Q: What is the target, and where does the binder sit on it?

A: It is a cupin domain-containing protein from Polyangiaceae, possibly a single domain of it. An 85-residue minibinder pairs with one of its strands and reaches nearby loops. Every structure and binding effect here is a computational prediction, not a measurement.

Q: Here is the target: MRAPLRPTTSSALFVATALLVLSACAPTQERCAAAPAAAPAPARGGRGEFFLGNARDVVEKNPIGPDEKTKLVPLFENADHTVNVIQTRGAVPAHYHAEHDELVVILEGSGTFTVEGQTRVVKAGDVQVIPRGAVHSYVHDGPGVTVVVSTFSPRFDPKDRIMVDAKK

And here is the starting binder: MKEVEVPIYFKGQMKSKDYLVPEDFSLEDFKKLIKRIITKGRKFFGKNIPKAEDVDLAQLTFEDEDGKTRSAYLTKEEFLEIVNS

Predicted complex (target, then binder):
Amino acid sequence: MRAPLRPTTSSALFVATALLVLSACAPTQERCAAAPAAAPAPARGGRGEFFLGNARDVVEKNPIGPDEKTKLVPLFENADHTVNVIQTRGAVPAHYHAEHDELVVILEGSGTFTVEGQTRVVKAGDVQVIPRGAVHSYVHDGPGVTVVVSTFSPRFDPKDRIMVDAKK
Amino acid sequence: MKEVEVPIYFKGQMKSKDYLVPEDFSLEDFKKLIKRIITKGRKFFGKNIPKAEDVDLAQLTFEDEDGKTRSAYLTKEEFLEIVNS
């Protein structure tokens, strides 16, 4: 049995009027972003359009700005997968995905990756396989940025990013 | 002052920035921040500012006065309402 999933993003949820949802989307409000079921994924064509390329070229064409913490650029999407290149320079707080498995391959940079309380200092070539429900976090460390290829299965829904309470 | 992170998802992309806000930053203040981000979209999005209808989700993560992590988000419809107000 999978662990029960709770939207830790108080914002998982239902489309509401902006003010009320802003107020209500704090993690403590159980129905704040308790939207009706998410709209079905838009029809994007069956299998999706293939990608052949180099992730570094994608980064060069879409560089993270000096004031940006994280930048995510899509490579591929269909009903079964979402594949992104992500650049990050800061902390990704602890969260989990209730309905999606994630794979992360480090291409560049270093930092501390934590999955289910187990921590690793990562480097290029490291792979993190993060099944749904697994709490994970990342802290970039050192100069530059961390660059990853990230996949989700099935197609990612941003509302399926569920924050957990911060620890002191 | 404290930092809050604002991720915005649009057309499969995401960008996030941290903002420095007062310790008493309210959820009403979050709406004002989002409106300012939209109005001065070049500061957040740079050159390629998405159309408002192409924003899928705007999110905020912050720590409340009890030290508990909280999140809020705007859906596409809510985002459009803020833009059009």

What holds them together?

A: In binder strand 2, M14 and S16 form backbone hydrogen bonds with target K69, T70 and L72. Binder Y9 and L57 rest against target P158.

Q: Is the binder worse after Q13A than at the start?

A: No, it is predicted to bind better. Glutamine in strand 2 lies against target P74, while alanine only grazes L72 and P74. The pose shifts, so a smaller side chain may let the binder settle more comfortably. This design becomes the incumbent, the best so far, on which further swaps are made.

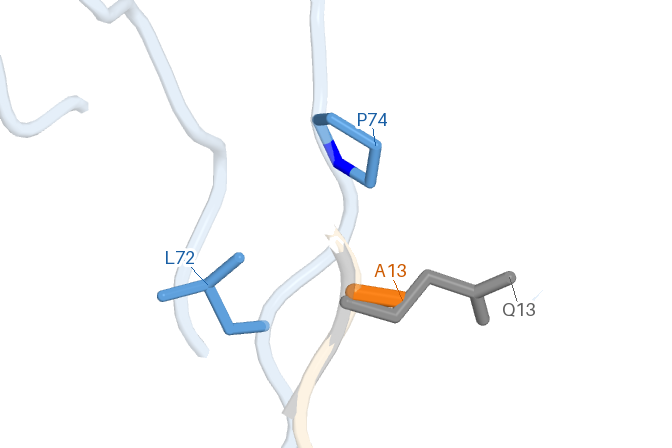
Q13A beside target L72 and P74, with the old side chain gray, the new one orange and target residues blue. Here and below, any dashes link polar atoms that lie close in one sampled model; the description keeps to bonds found in a majority of the models.

Q: Does P7T weaken binding?

A: Yes, greatly, in the prediction. Proline in strand 1 only brushes target R161, yet with threonine the binder cannot be placed reliably. Proline's restricted backbone may help shape the strand, and it stays.

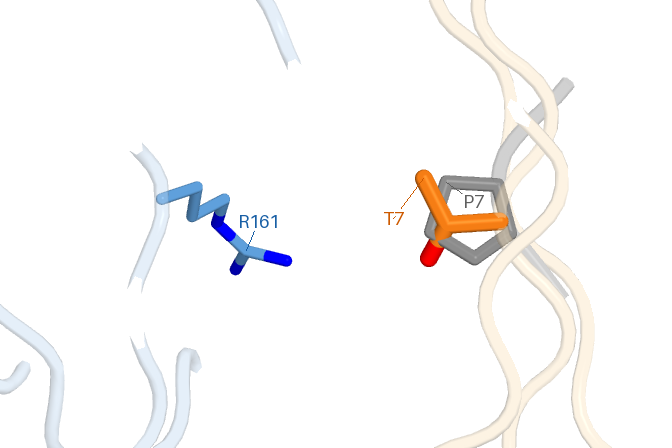
P7T near target R161.

Q: True or false: D18T+R70K strengthens binding.

A: False; predicted binding gets weaker. In strand 2, threonine gives up aspartate's salt bridge and most of its contact with target K69. In strand 4, lysine trades arginine's faint touch on target M163 for a salt bridge with D165. Their effects cannot be separated, and neither is kept.

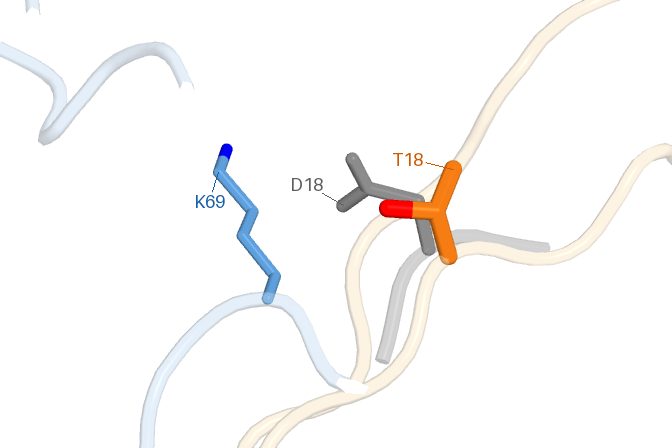
D18T beside target K69.

Q: Tell me whether K11N+Y73N affects binding.

A: It seems to: modelled binding improves, and both swaps join the incumbent. Binder loop position 11 skims target P74 either way. In strand 4, tyrosine's packing against target K159 dwindles to a light touch, and binder D18 loses its packing against target K69. These contacts don't explain the gain.

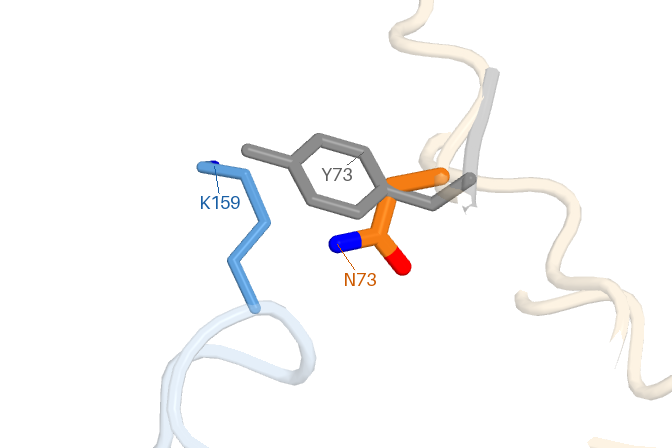
Y73N beside target K159.

Q: Say D18N+T69V goes into the binder. Gain, loss, or no real change?

A: A predicted loss, so both are dropped. Asparagine lies against target K69 without the salt bridge. In strand 4, threonine rests on target M163, whereas valine only grazes V164 and D165. Binder K68 also stops packing against target D165, so a loosened strand 4 may contribute.

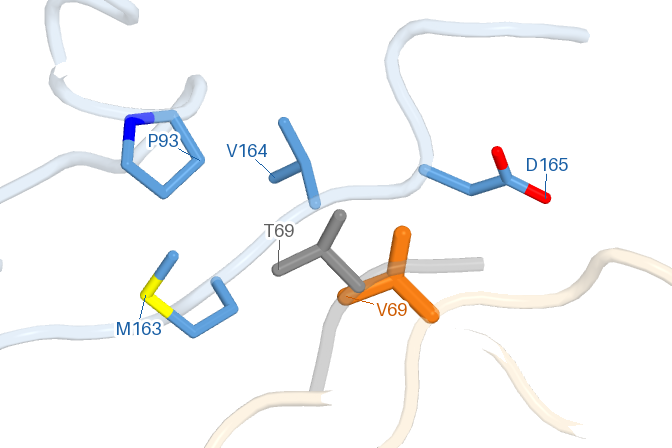
T69V among target P93, M163, V164 and D165.

Q: Say whether Q59F+E63M+R70M hurts or helps.

A: It hurts computed binding. In strand 3, phenylalanine cannot make glutamine's hydrogen bond to the target P158 backbone and merely brushes R161, while E63M removes a salt bridge to target K167. R70M loses a faint contact with target M163. Polar contacts vanish with little packing in return, a plausible cost. The incumbent stands.

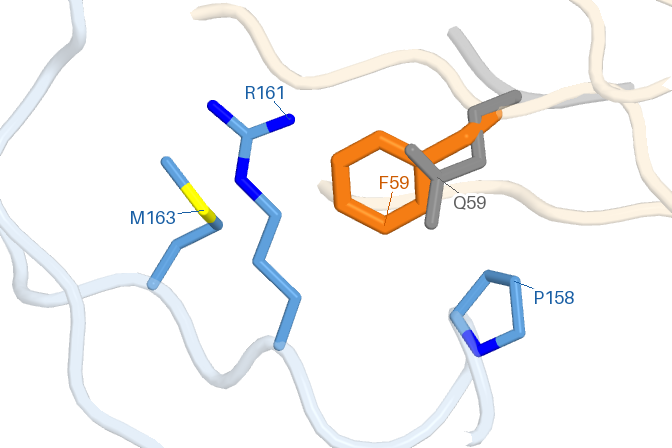
Q59F near target P158, R161 and M163.

Q: Is the binder worse than the incumbent after Y9V?

A: Yes, it is predicted to bind far worse. Tyrosine in strand 1 lies against target P158, and with valine no dependable pose emerges. Aromatic rings stack well on proline, which valine probably cannot imitate. Tyrosine stays.

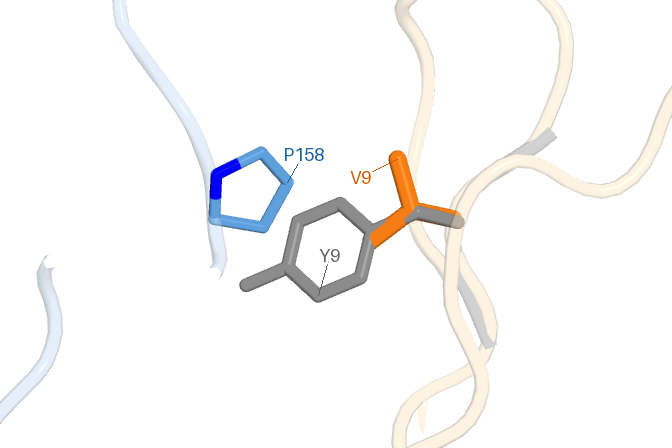
Y9V laid onto the earlier design's pose, beside target P158.

Q: Does S16W+G67Q+T69F weaken binding?

A: Yes, severely in the prediction, leaving the binder's placement uncertain. In the incumbent, S16 pairs with the target strand, G67 skims target D165 and K167, and T69 meets target M163. All three swaps add bulk, so crowding is plausible, though none can be singled out. All are discarded.

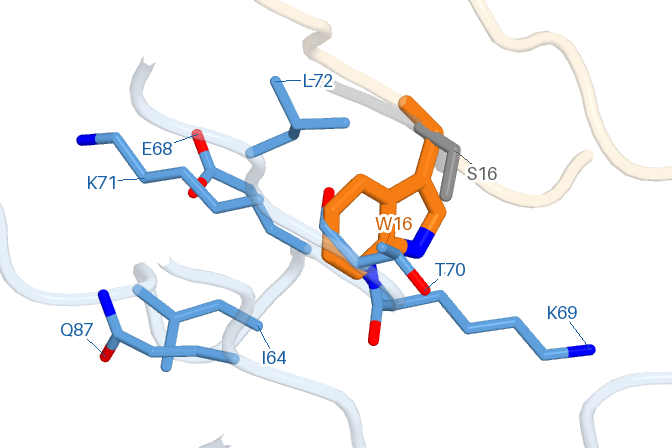
S16W laid onto the earlier design's pose, among target I64, E68, K69, T70, K71, L72 and Q87.

Q: True or false: T61I strengthens binding.

A: True, predicted binding improves. Threonine in strand 3 scarcely reaches target P93, R161 and M163, while isoleucine settles against M163. It keeps the branched shape that suits a strand, and its extra hydrocarbon probably suits methionine. The incumbent takes this swap.

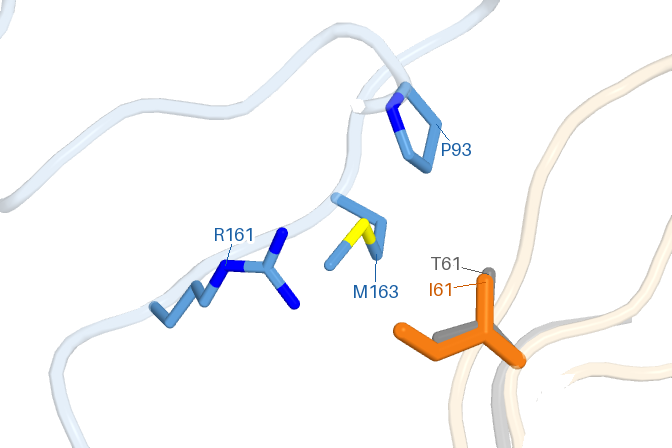
T61I near target P93, R161 and M163, with the old binder laid onto the new pose.

Q: Tell me whether S16N+D18Y+S71L affects binding.

A: It doesn't appear to in the prediction. Asparagine preserves the backbone pairing and presses against target K69 and T70. Tyrosine replaces the salt bridge to target K69 with packing, and leucine in strand 4 meets target R161 and M163, where serine only grazes M163. The pose shifts and gains other contacts, including a salt bridge from binder K17 to target D67. More contacts need not mean a better design, and the incumbent remains.

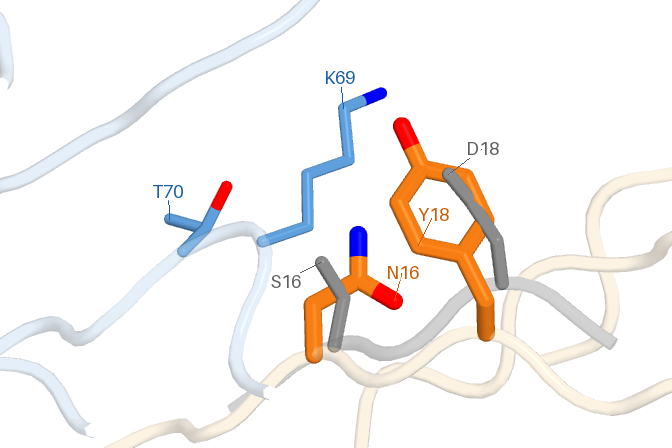
S16N+D18Y beside target K69 and T70.

Q: Suppose the binder carries M14Y. Gain, loss, or no real change?

A: A large predicted loss, with no trustworthy pose. Methionine fits against target T70 and L72 while its backbone bonds to L72. A broad, rigid ring may not fit where that flexible chain does. Methionine stays.

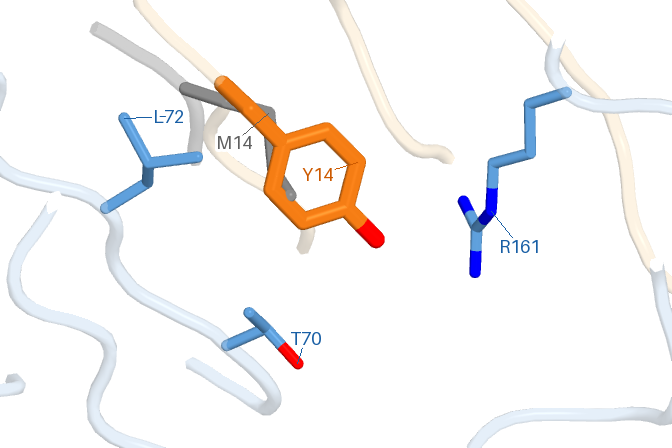
M14Y near target T70, L72 and R161.

Q: Does K15H+L57F hurt or help?

A: It hurts modelled binding. Histidine in strand 2 still touches target E68 and K71, but a hydrogen bond replaces the salt bridge to E68. Phenylalanine in strand 3 covers target P158 and K159, as leucine does. In the shifted pose, binder K17 leaves target E68, while binder Q59 gains hydrogen bonds to target R161. A poorer hold on E68 may outweigh the gains. Neither swap is kept.

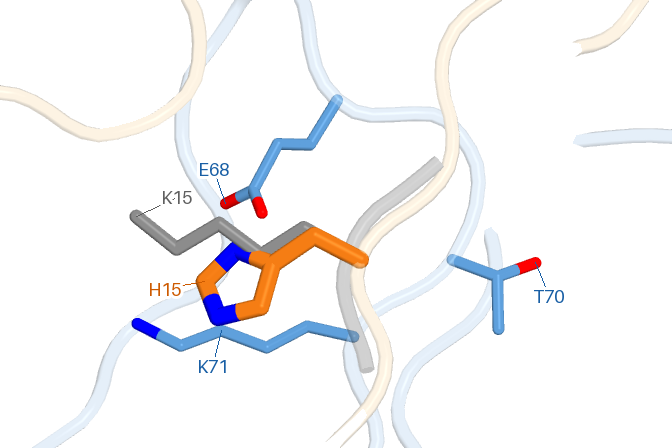
K15H beside target E68, T70 and K71.

Q: Is the binder worse than the incumbent after E5D?

A: Yes, it is expected to bind worse. Either acid in strand 1 packs and forms a salt bridge with target K69, but with aspartate, binder K15 loses its packing against target E68. The shorter reach may strain the neighboring contacts. Glutamate stays.

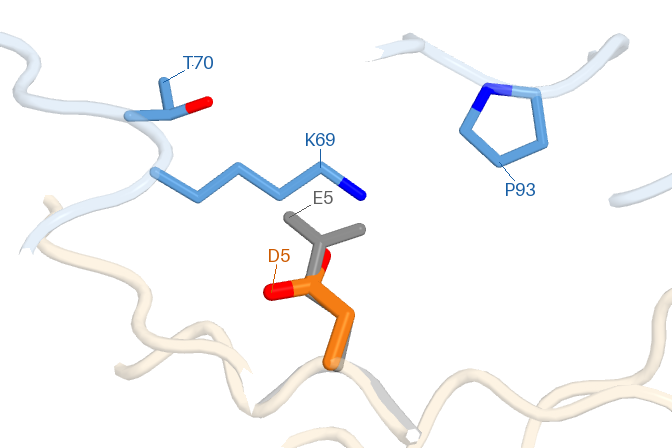
E5D near target K69, T70 and P93.

Q: Does D66V+N73D weaken binding?

A: Yes, according to the prediction. Binder loop position 66 has no stable target contact either way, and N73D loses a light touch on target K159. The pose shifts and binder T69 comes off target M163, suggesting an indirect cost. The incumbent holds.

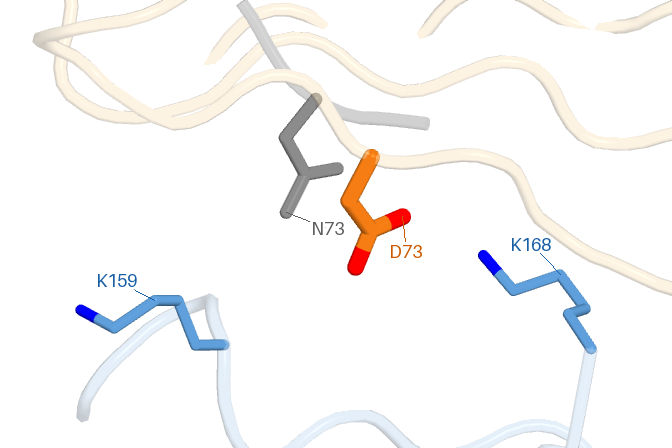
N73D with target K159 and K168.

Q: True or false: Y9R+K68Q strengthens binding.

A: False; computed binding gets much weaker, and the pose is unresolved. The swaps remove the ring on target P158 and the strand 4 lysine that forms a salt bridge with target D165. Given Y9V, losing the ring might be enough, but K68Q could contribute. Both are dropped.

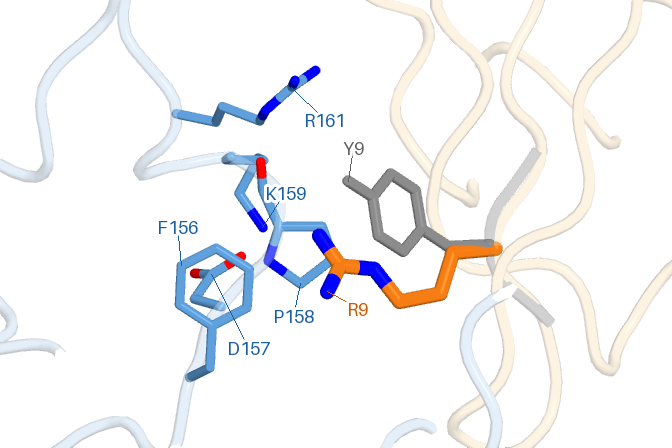
Y9R laid onto the earlier design's pose, near target F156, D157, P158, K159 and R161.

Q: Tell me whether D18L+R42A+F79V affects binding.

A: It seems to: predicted binding improves, and all three enter the incumbent. Leucine replaces the salt bridge to target K69 with packing, plausibly along lysine's hydrocarbon stem. Binder positions 42 and 79, in helices 1 and 2, have no lasting target contact before or after. The pose shifts, however, so leucine cannot take sole credit.

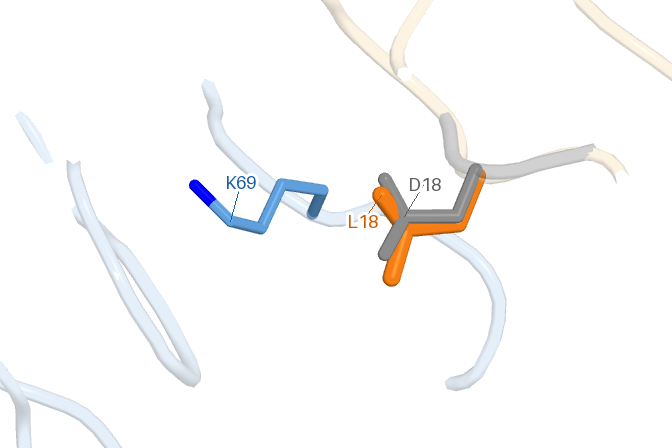
D18L beside target K69, with the old binder laid onto the new pose.

Q: Say L27V goes in. Gain, loss, or no real change?

A: No real change is predicted. Leucine in helix 1 brushes target A3 and L5, and valine loses those touches as the pose shifts, so they seem dispensable. The incumbent keeps leucine.

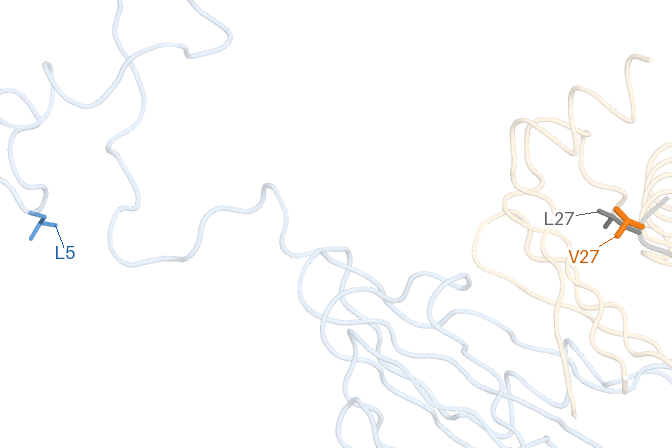
L27V near target L5.

Q: Which design is best overall?

A: The one carrying K11N+Q13A+D18L+R42A+T61I+Y73N+F79V, which has a confidently modelled interface and is predicted to bind far better than the start. Its sequence is: MKEVEVPIYFNGAMKSKLYLVPEDFSLEDFKKLIKRIITKGAKFFGKNIPKAEDVDLAQLIFEDEDGKTRSANLTKEEVLEIVNS

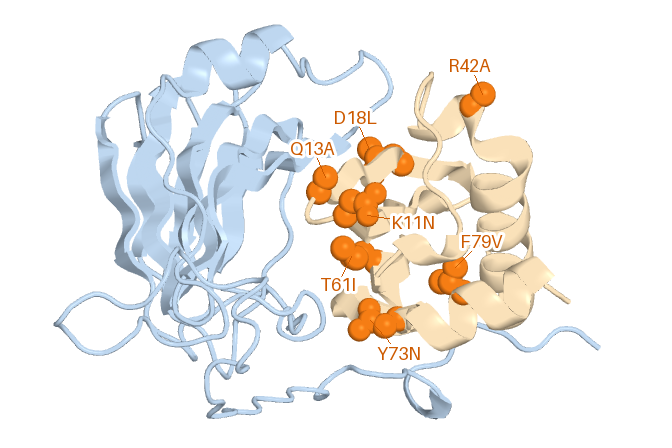
The final complex, with the target pale blue, the binder pale orange and side chains that differ from the start as orange spheres.

Q: What does this target want from a binder?

A: The predictions favor a binder strand paired with target K69 to L72, with a small residue at 13, flexible methionine at 14 and probably a compact one at 16. Around it, they favor binder E5 reaching target K69 and, less certainly, binder K15 pairing with target E68. Binder position 18 needs no charge, and leucine serves in the best design.

On the target's loops, they favor the ring of binder Y9 on target P158, with binder L57 alongside, and binder I61 and T69 against target M163. They argue against replacing binder P7 or Y9, shortening E5, putting a ring at 14, or adding bulk at 16, 67 and 69 together.